The nanobody covered a mostly helical surface on a DNA binding HTH domain-containing protein from an Acidobacteriota bacterium, where methionines and other nonpolar side chains lay among acidic and basic ones.

The target sequence: MRNRLEMIIAEMLEMGIRLPLARKDFEKAYLRLALEKNHGHRLATARSLGIHRNTLKNKLVKHRLSAISGNGKGRVRRAGEADSPRRKN

The starting nanobody: QVQLAESGGGLVQPGGSLRLSCSASGGDSPILAMGWYRQAPGKQRELVASIKMGKSVKTNYADSVKGRFTISRDNVEKRVYLEMNNLKPEDTAVYYCNARPPFGEYWGQGTQVTVSS

This is the structural model for those sequences.
């Protein structure tokens, strides 16, 4: 019995999604959810991912994950939500 | 981010037909599947029809709409359509477009379909 991640990967392979795109998609989703879990706090997110904050910064730019801040109040969306209720860069 | 825009809802008499359309824009990732869900007041949102966006067309329908509804797609335009025939009062609901890239799920704002004398 395949787990959920393997089912998604099998579907991507059936659609002919190539490895570079699959890696990009996975990384983007992983980073987005980690940011949401950490309420958009980049330093905390980098620590939880085991990477340096500058590395996270570069990856966020690469993936266009920039809509994290609210109006300087620390913010949006911690996310437990996903991108769905309207929430995140 | 993927944005979905639905159109084609409205009021129709029992036995009538409607065609819903949904277009997807934005996002960096290929969409693996698109579909339609519906929600009547006081009820849970339920799948109506889905279609795979890959090379082979594969569809799935709720039993309650088989033979009456047809889902189709246009991959060039990133659109999906729902042809609804022989509509019944039970089909009255808000219909939502859904899109699923490999990691994520997106919803439209919904379009009202009302089947009434």
């Amino acid at each position: 019995m395949r787990n959920r991640l393997e089912m998604i990967i099998a579907e991507m392979l059936e659609m002919g999604i190539r490895l570079p795109l699959a890696r990009k998609d996975f990384e983007k989703a992983y980073l987005r959810l980690a940011l949401e879990k950490n309420h958009g706090h980049r330093l905390a997110t980098a620590r939880s991912l085991g990477i340096h904050r500058n590395t996270l910064k570069n990856k966020l730019v690469k993936h266009r994950l920039s809509a994290i801040s609210g109006n300087g109040k620390g913010r949006v969306r911690r996310a437990g939500e996903a991108d769905s209720p309207r929430r995140k860069n | 981010q993927v944005q979905l825009a639905e159109s084609g809802g409205g009021l129709v008499q029992p036995g009538g037909s409607l065609r819903l359309s949904c277009s997807a824009s934005g996002g960096d990732s290929p969409i693996l599947a698109m579909g339609w869900y519906r929600q009547a007041p006081g009820k849970q949102r339920e799948l109506v029809a889905s279609i795979k966006m890959g090379k082979s067309v594969k569809t799935n329908y709720a039993d309650s709409v088989k033979g009456r509804f047809t889902i189709s797609r246009d991959n060039v335009e990133k659109r999906v359509y729902l042809e609804m025939n022989n509509l019944k009062p039970e089909d009255t609901a808000v219909y939502y477009c859904n899109a699923r890239p490999p990691f994520g799920e997106y919803w439209g704002q919904g379009t009202q379909v009302t089947v009434s004398s």

All structures and binding effects here came from computation rather than experiment. Residues were numbered sequentially along each chain, without an antibody scheme.

Initially, binder CDR1 placed D28 in a salt bridge with target K28, S29 in a hydrogen bond with target D25, P30 against target I17 and L21, and L32 against target E11 and M15. In CDR2, K52 paired with target E11. In CDR3, P102 rested on target M12, and F103 sat among target L5, I8, M12, D25, F26 and A29. Each nanobody mutant was built from, and compared with, the best design so far, called the incumbent.

S29R/F103E/Y106L scored far below the incumbent and could not be placed reliably on the target. Binder Y106 had made no lasting contact, but S29 and F103 had. Exchanging a ring for a carboxylate in largely nonpolar surroundings was probably costly, since charged groups resist losing their water.

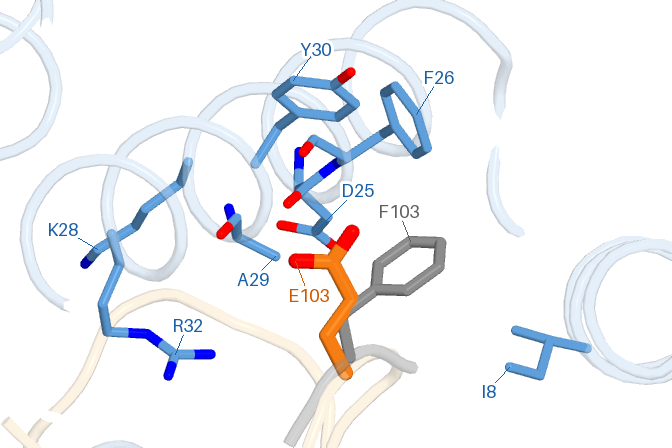
F103E, overlaid on the incumbent's pose near target I8, F26 and A29, with the old side chain gray, the new one orange and target residues blue. Each close-up shows one of several predicted models, with close polar atoms joined by dashes; some don't hold up in repeat predictions, and the text doesn't count them.

S29F/P30F/G54L was predicted to bind worse, and its pose was uncertain. Phenylalanine could not reproduce the serine's hydrogen bond to target D25, and the added bulk may have crowded target M15, I17 and L21.

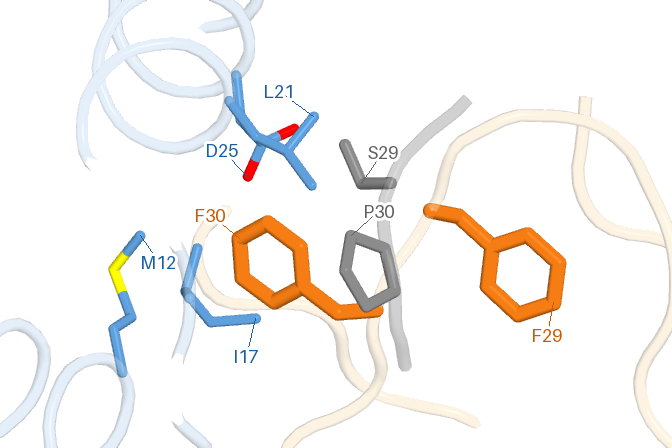
P30F and S29F beside target M12, I17, L21 and D25.

L32V/P102K was predicted to diminish binding greatly. No dependable pose emerged, but valine may have fallen short of target E11 and M15, while lysine put a flexible, charged chain where a rigid proline had met target M12.

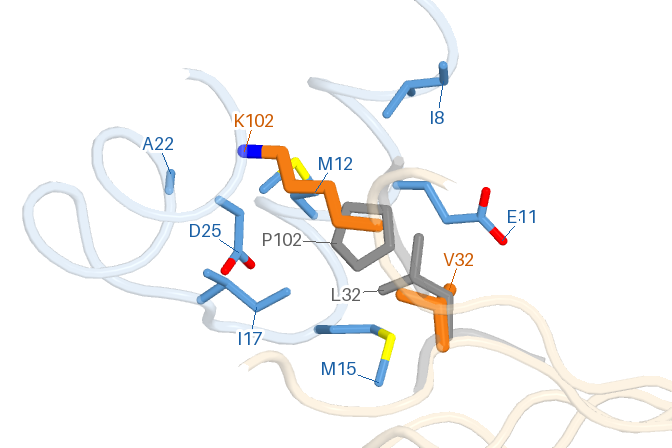
P102K and L32V, overlaid on the incumbent's pose near target E11, M12 and M15.

D28F/K52N/F103K was predicted to be severely damaging. It removed the binder's partners for target K28 and E11 along with the CDR3 ring. With no convincing pose, the blame could not be divided among these losses.

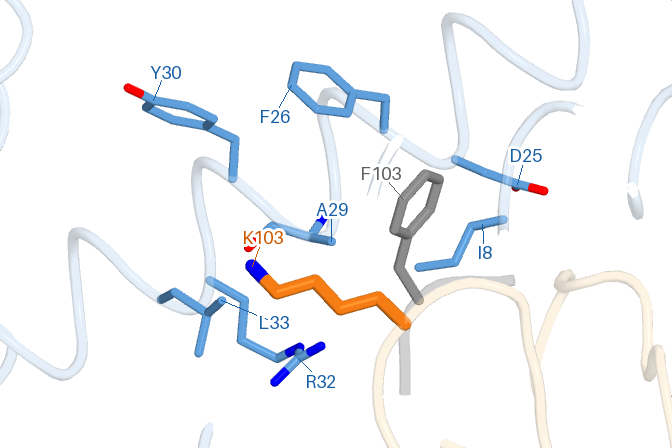
F103K, overlaid on the incumbent's pose near target I8, D25 and F26.

D28E/F103Y/Y106F was predicted to be tolerated, scoring about level with the incumbent, which stayed. In a shifted pose, binder E28 paired with target R64 instead of K28, and position 106 still made no stable contact. Binder Y103 retained the phenylalanine's neighbors except target M12, suggesting that this site could accommodate another aromatic ring.

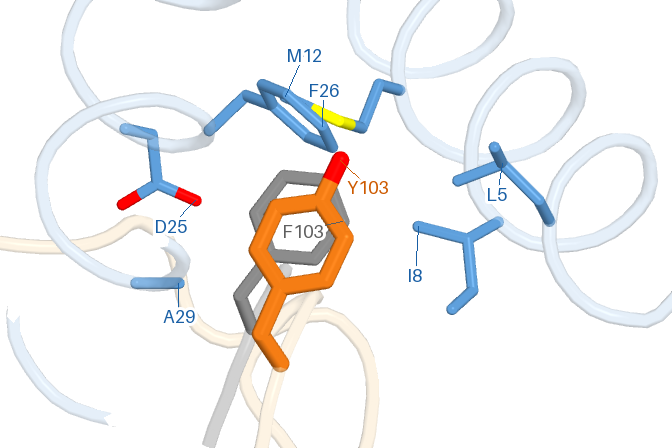
F103Y among target L5, I8, M12, D25, F26 and A29.

L32S/K52R/G54R scored below the incumbent, without a well-defined pose. Serine offered less nonpolar surface to target E11 and M15 than leucine had. Arginine preserved the charge at binder position 52, but may have fitted poorly there or at 54, where glycine had grazed target M15.

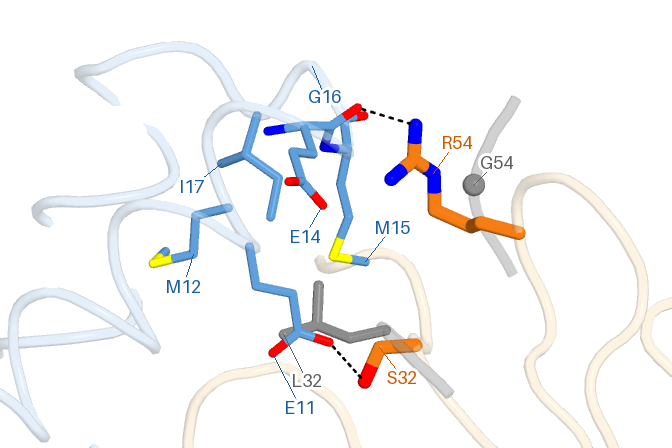
L32S and G54R near target E11, M12, E14 and M15.

P30R/F103N was predicted to bind far worse, and its placement was unresolved. Both replacements put polar groups on nonpolar surface, one at target I17 and L21, the other around target I8 and F26, which plausibly undermined packing by CDR1 and CDR3 together.

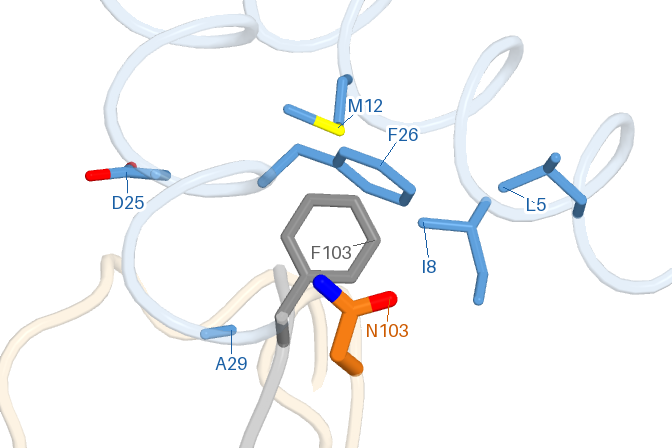
F103N among target L5, I8, M12 and F26.

S29F/F103D scored far below the incumbent and yielded no trustworthy pose. The hydroxyl that had bonded to target D25 was gone, and the ring beside that same residue became a short acid, inviting repulsion as well as lost packing.

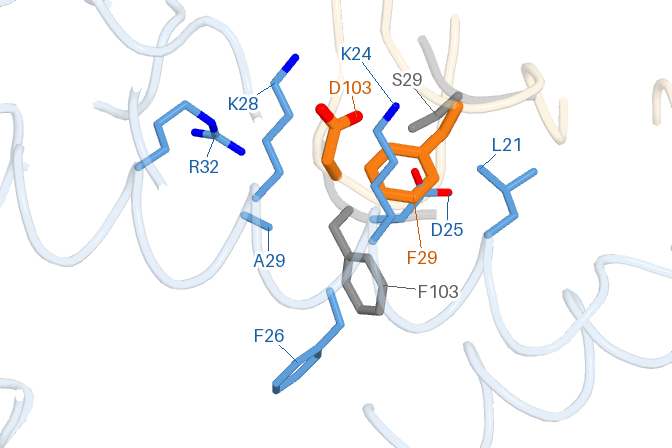
F103D and S29F, overlaid on the incumbent's pose near target L21, D25 and F26.

P30D/L32S/Y106R was predicted to be highly damaging. Its contacts could not be assigned, but binder P30 and L32 had covered target M15, I17 and L21, an oily strip that aspartate and serine would probably suit poorly.

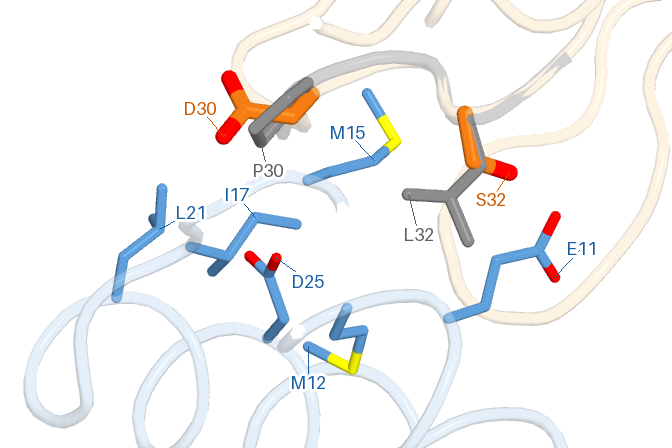
P30D and L32S, overlaid on the incumbent's pose near target M15, I17 and L21.

S29R/M53L/G54A was predicted to diminish binding, leaving the pose in doubt. Binder M53 and G54 had only brushed target M15. Arginine might seem a natural partner for target D25, but it may have been too long for a spot where serine already reached the acid.

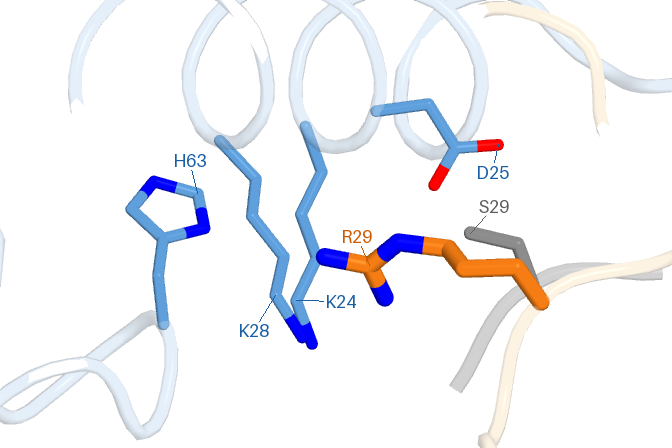
S29R near target K24, D25 and K28.

I31L/G104A scored above the incumbent and took its place. Before and after, binder position 31 only skimmed target M15, and 104 only skimmed target R32, so their own contacts did not explain the gain. The pose moved, however: binder D28 switched its salt bridge from target K28 to K24, and binder P102 gained packing against target D25, while binder P30 left target L21 and binder L32 left target M15. The replacements may have acted through loop shape, since alanine restricts a backbone more than glycine does.

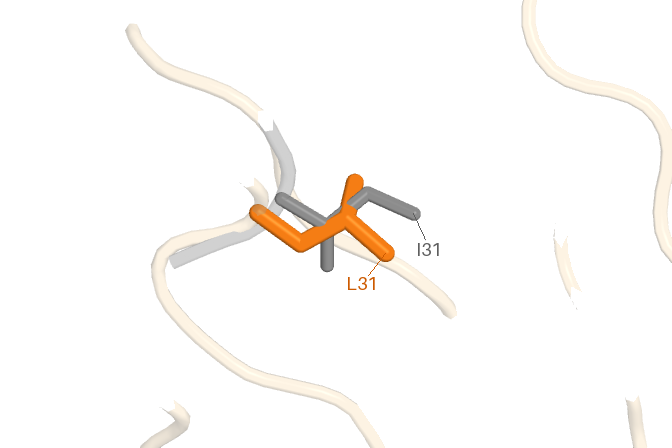
I31L, with no target residue close enough to be drawn.

P102V/F103M/A104E was predicted to bind far worse than the new incumbent, with no reliable pose. Binder P102 had lain against target M12 and D25, while F103 had both filled its site and hydrogen-bonded through its backbone to target R32. Valine and methionine kept the loop tip nonpolar, so shape may have mattered too, although the added acid at 104 could also have contributed.

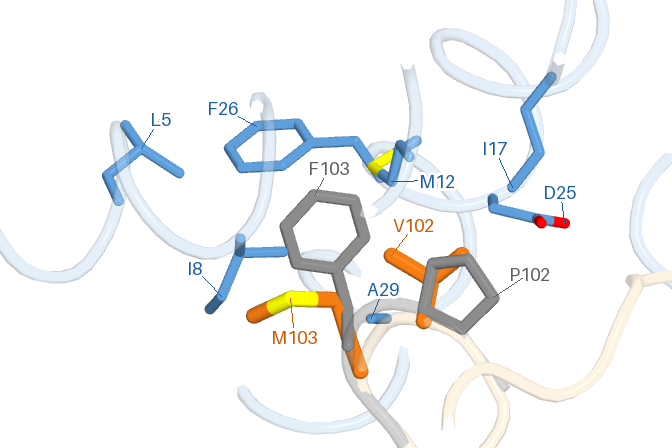
F103M and P102V among target I8, M12, I17, D25 and F26.

D28G/P102K scored far below the incumbent, and its docking was unclear. Glycine could not maintain the salt bridge to target K24. Lysine might have paired with target D25, but probably made a poor substitute for proline against target M12.

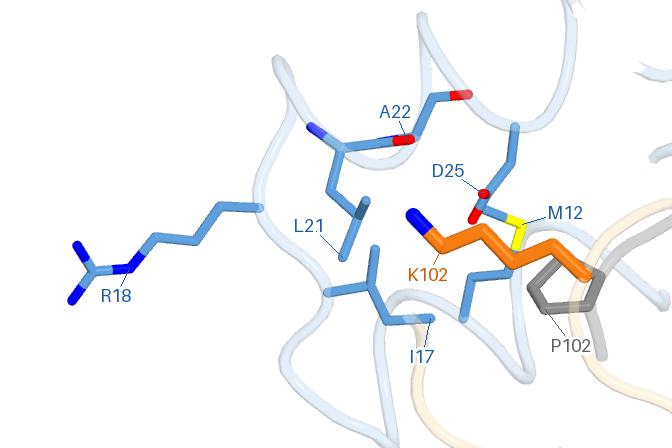
P102K, overlaid on the incumbent's pose near target M12, I17 and D25.

L32F/K52R/F103V was predicted to diminish binding sharply and gave no credible pose. Valine was probably too small to span the site of binder F103. The larger side chains at 32, where leucine had met target E11 and M12, and at 52, the partner of target E11, may have added strain.

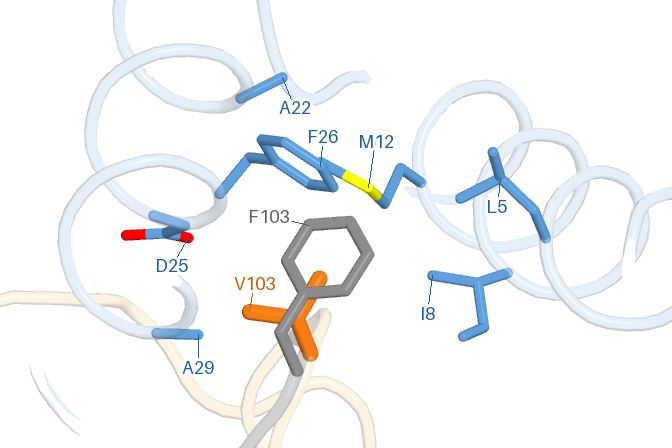
F103V among target L5, I8, M12 and F26.

D28E/G54T/K58T was predicted to boost binding and became the incumbent, retaining I31L/G104A. Binder E28 kept the salt bridge to target K24, and its longer chain also lay against target L21. Where glycine had hardly reached target M15, binder T54 nestled against target E11, E14 and M15. Position 58 made no persistent contact in either form. As the pose shifted, binder P30 met target M15, and the backbones of binder K55 and S56 hydrogen-bonded to target E14. The broader CDR2 contact plausibly helped, though no replacement was tested alone.

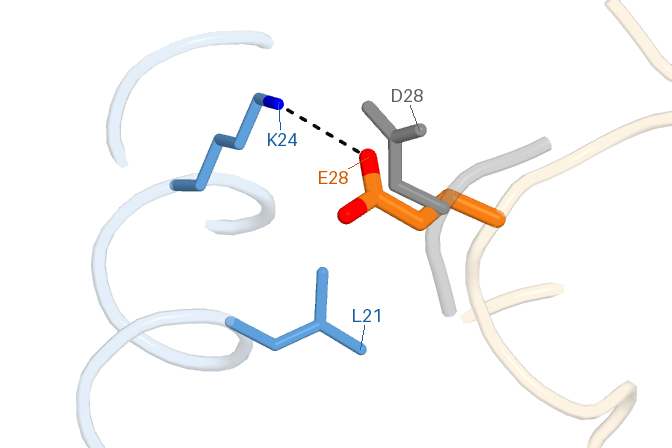
D28E beside target L21 and K24.

S29F/P102V was predicted to be strongly damaging, and no firm pose was found. It removed the serine bonded to target D25 and the proline lying against target M12, I17 and D25. Although similar in size, valine lacks the ring with which proline may have held CDR3 in shape.

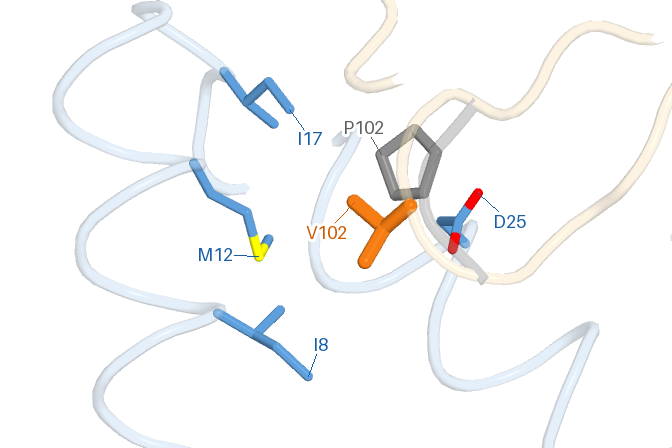
P102V near target I8, M12, I17 and D25.

The best design overall carried D28E/I31L/G54T/K58T/G104A. It scored far above the starting nanobody, and its interface was predicted with moderate confidence.

Its sequence: QVQLAESGGGLVQPGGSLRLSCSASGGESPLLAMGWYRQAPGKQRELVASIKMTKSVTTNYADSVKGRFTISRDNVEKRVYLEMNNLKPEDTAVYYCNARPPFAEYWGQGTQVTVSS

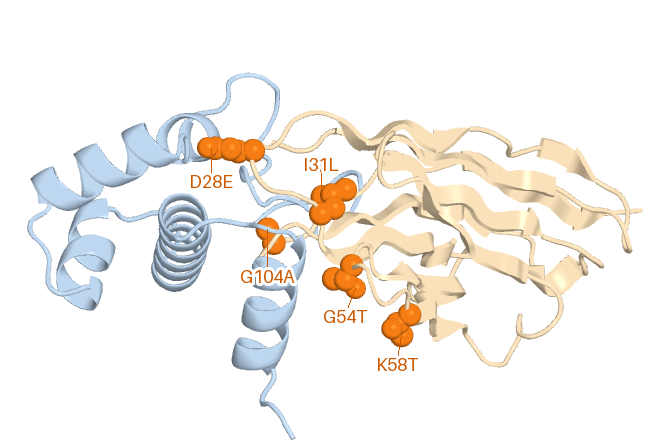
The whole final complex, with the target pale blue, the binder pale orange and side chains that differ from the start as orange spheres.

The predictions favored a binder with an aromatic ring at 103, set among target L5, I8, M12 and F26, and a proline beside it at 102. In CDR1 they favored an acid at 28 within reach of target K24, a small hydrogen-bonding serine at 29 for target D25, and nonpolar P30 and L32 over target M12, M15 and I17. In CDR2, the preferred arrangement paired K52 with target E11, packed a threonine at 54 against target M15, and offered the adjoining backbone to target E14.

They disfavored mutants with charged or other nonaromatic residues at 103, lysine or valine at 102, bulky residues at 29, or polar ones at 30 and 32. Because replacements always came in groups, these preferences remained inferences. The predicted gains came from modest changes around the edge of the interface that left its central side chains in place.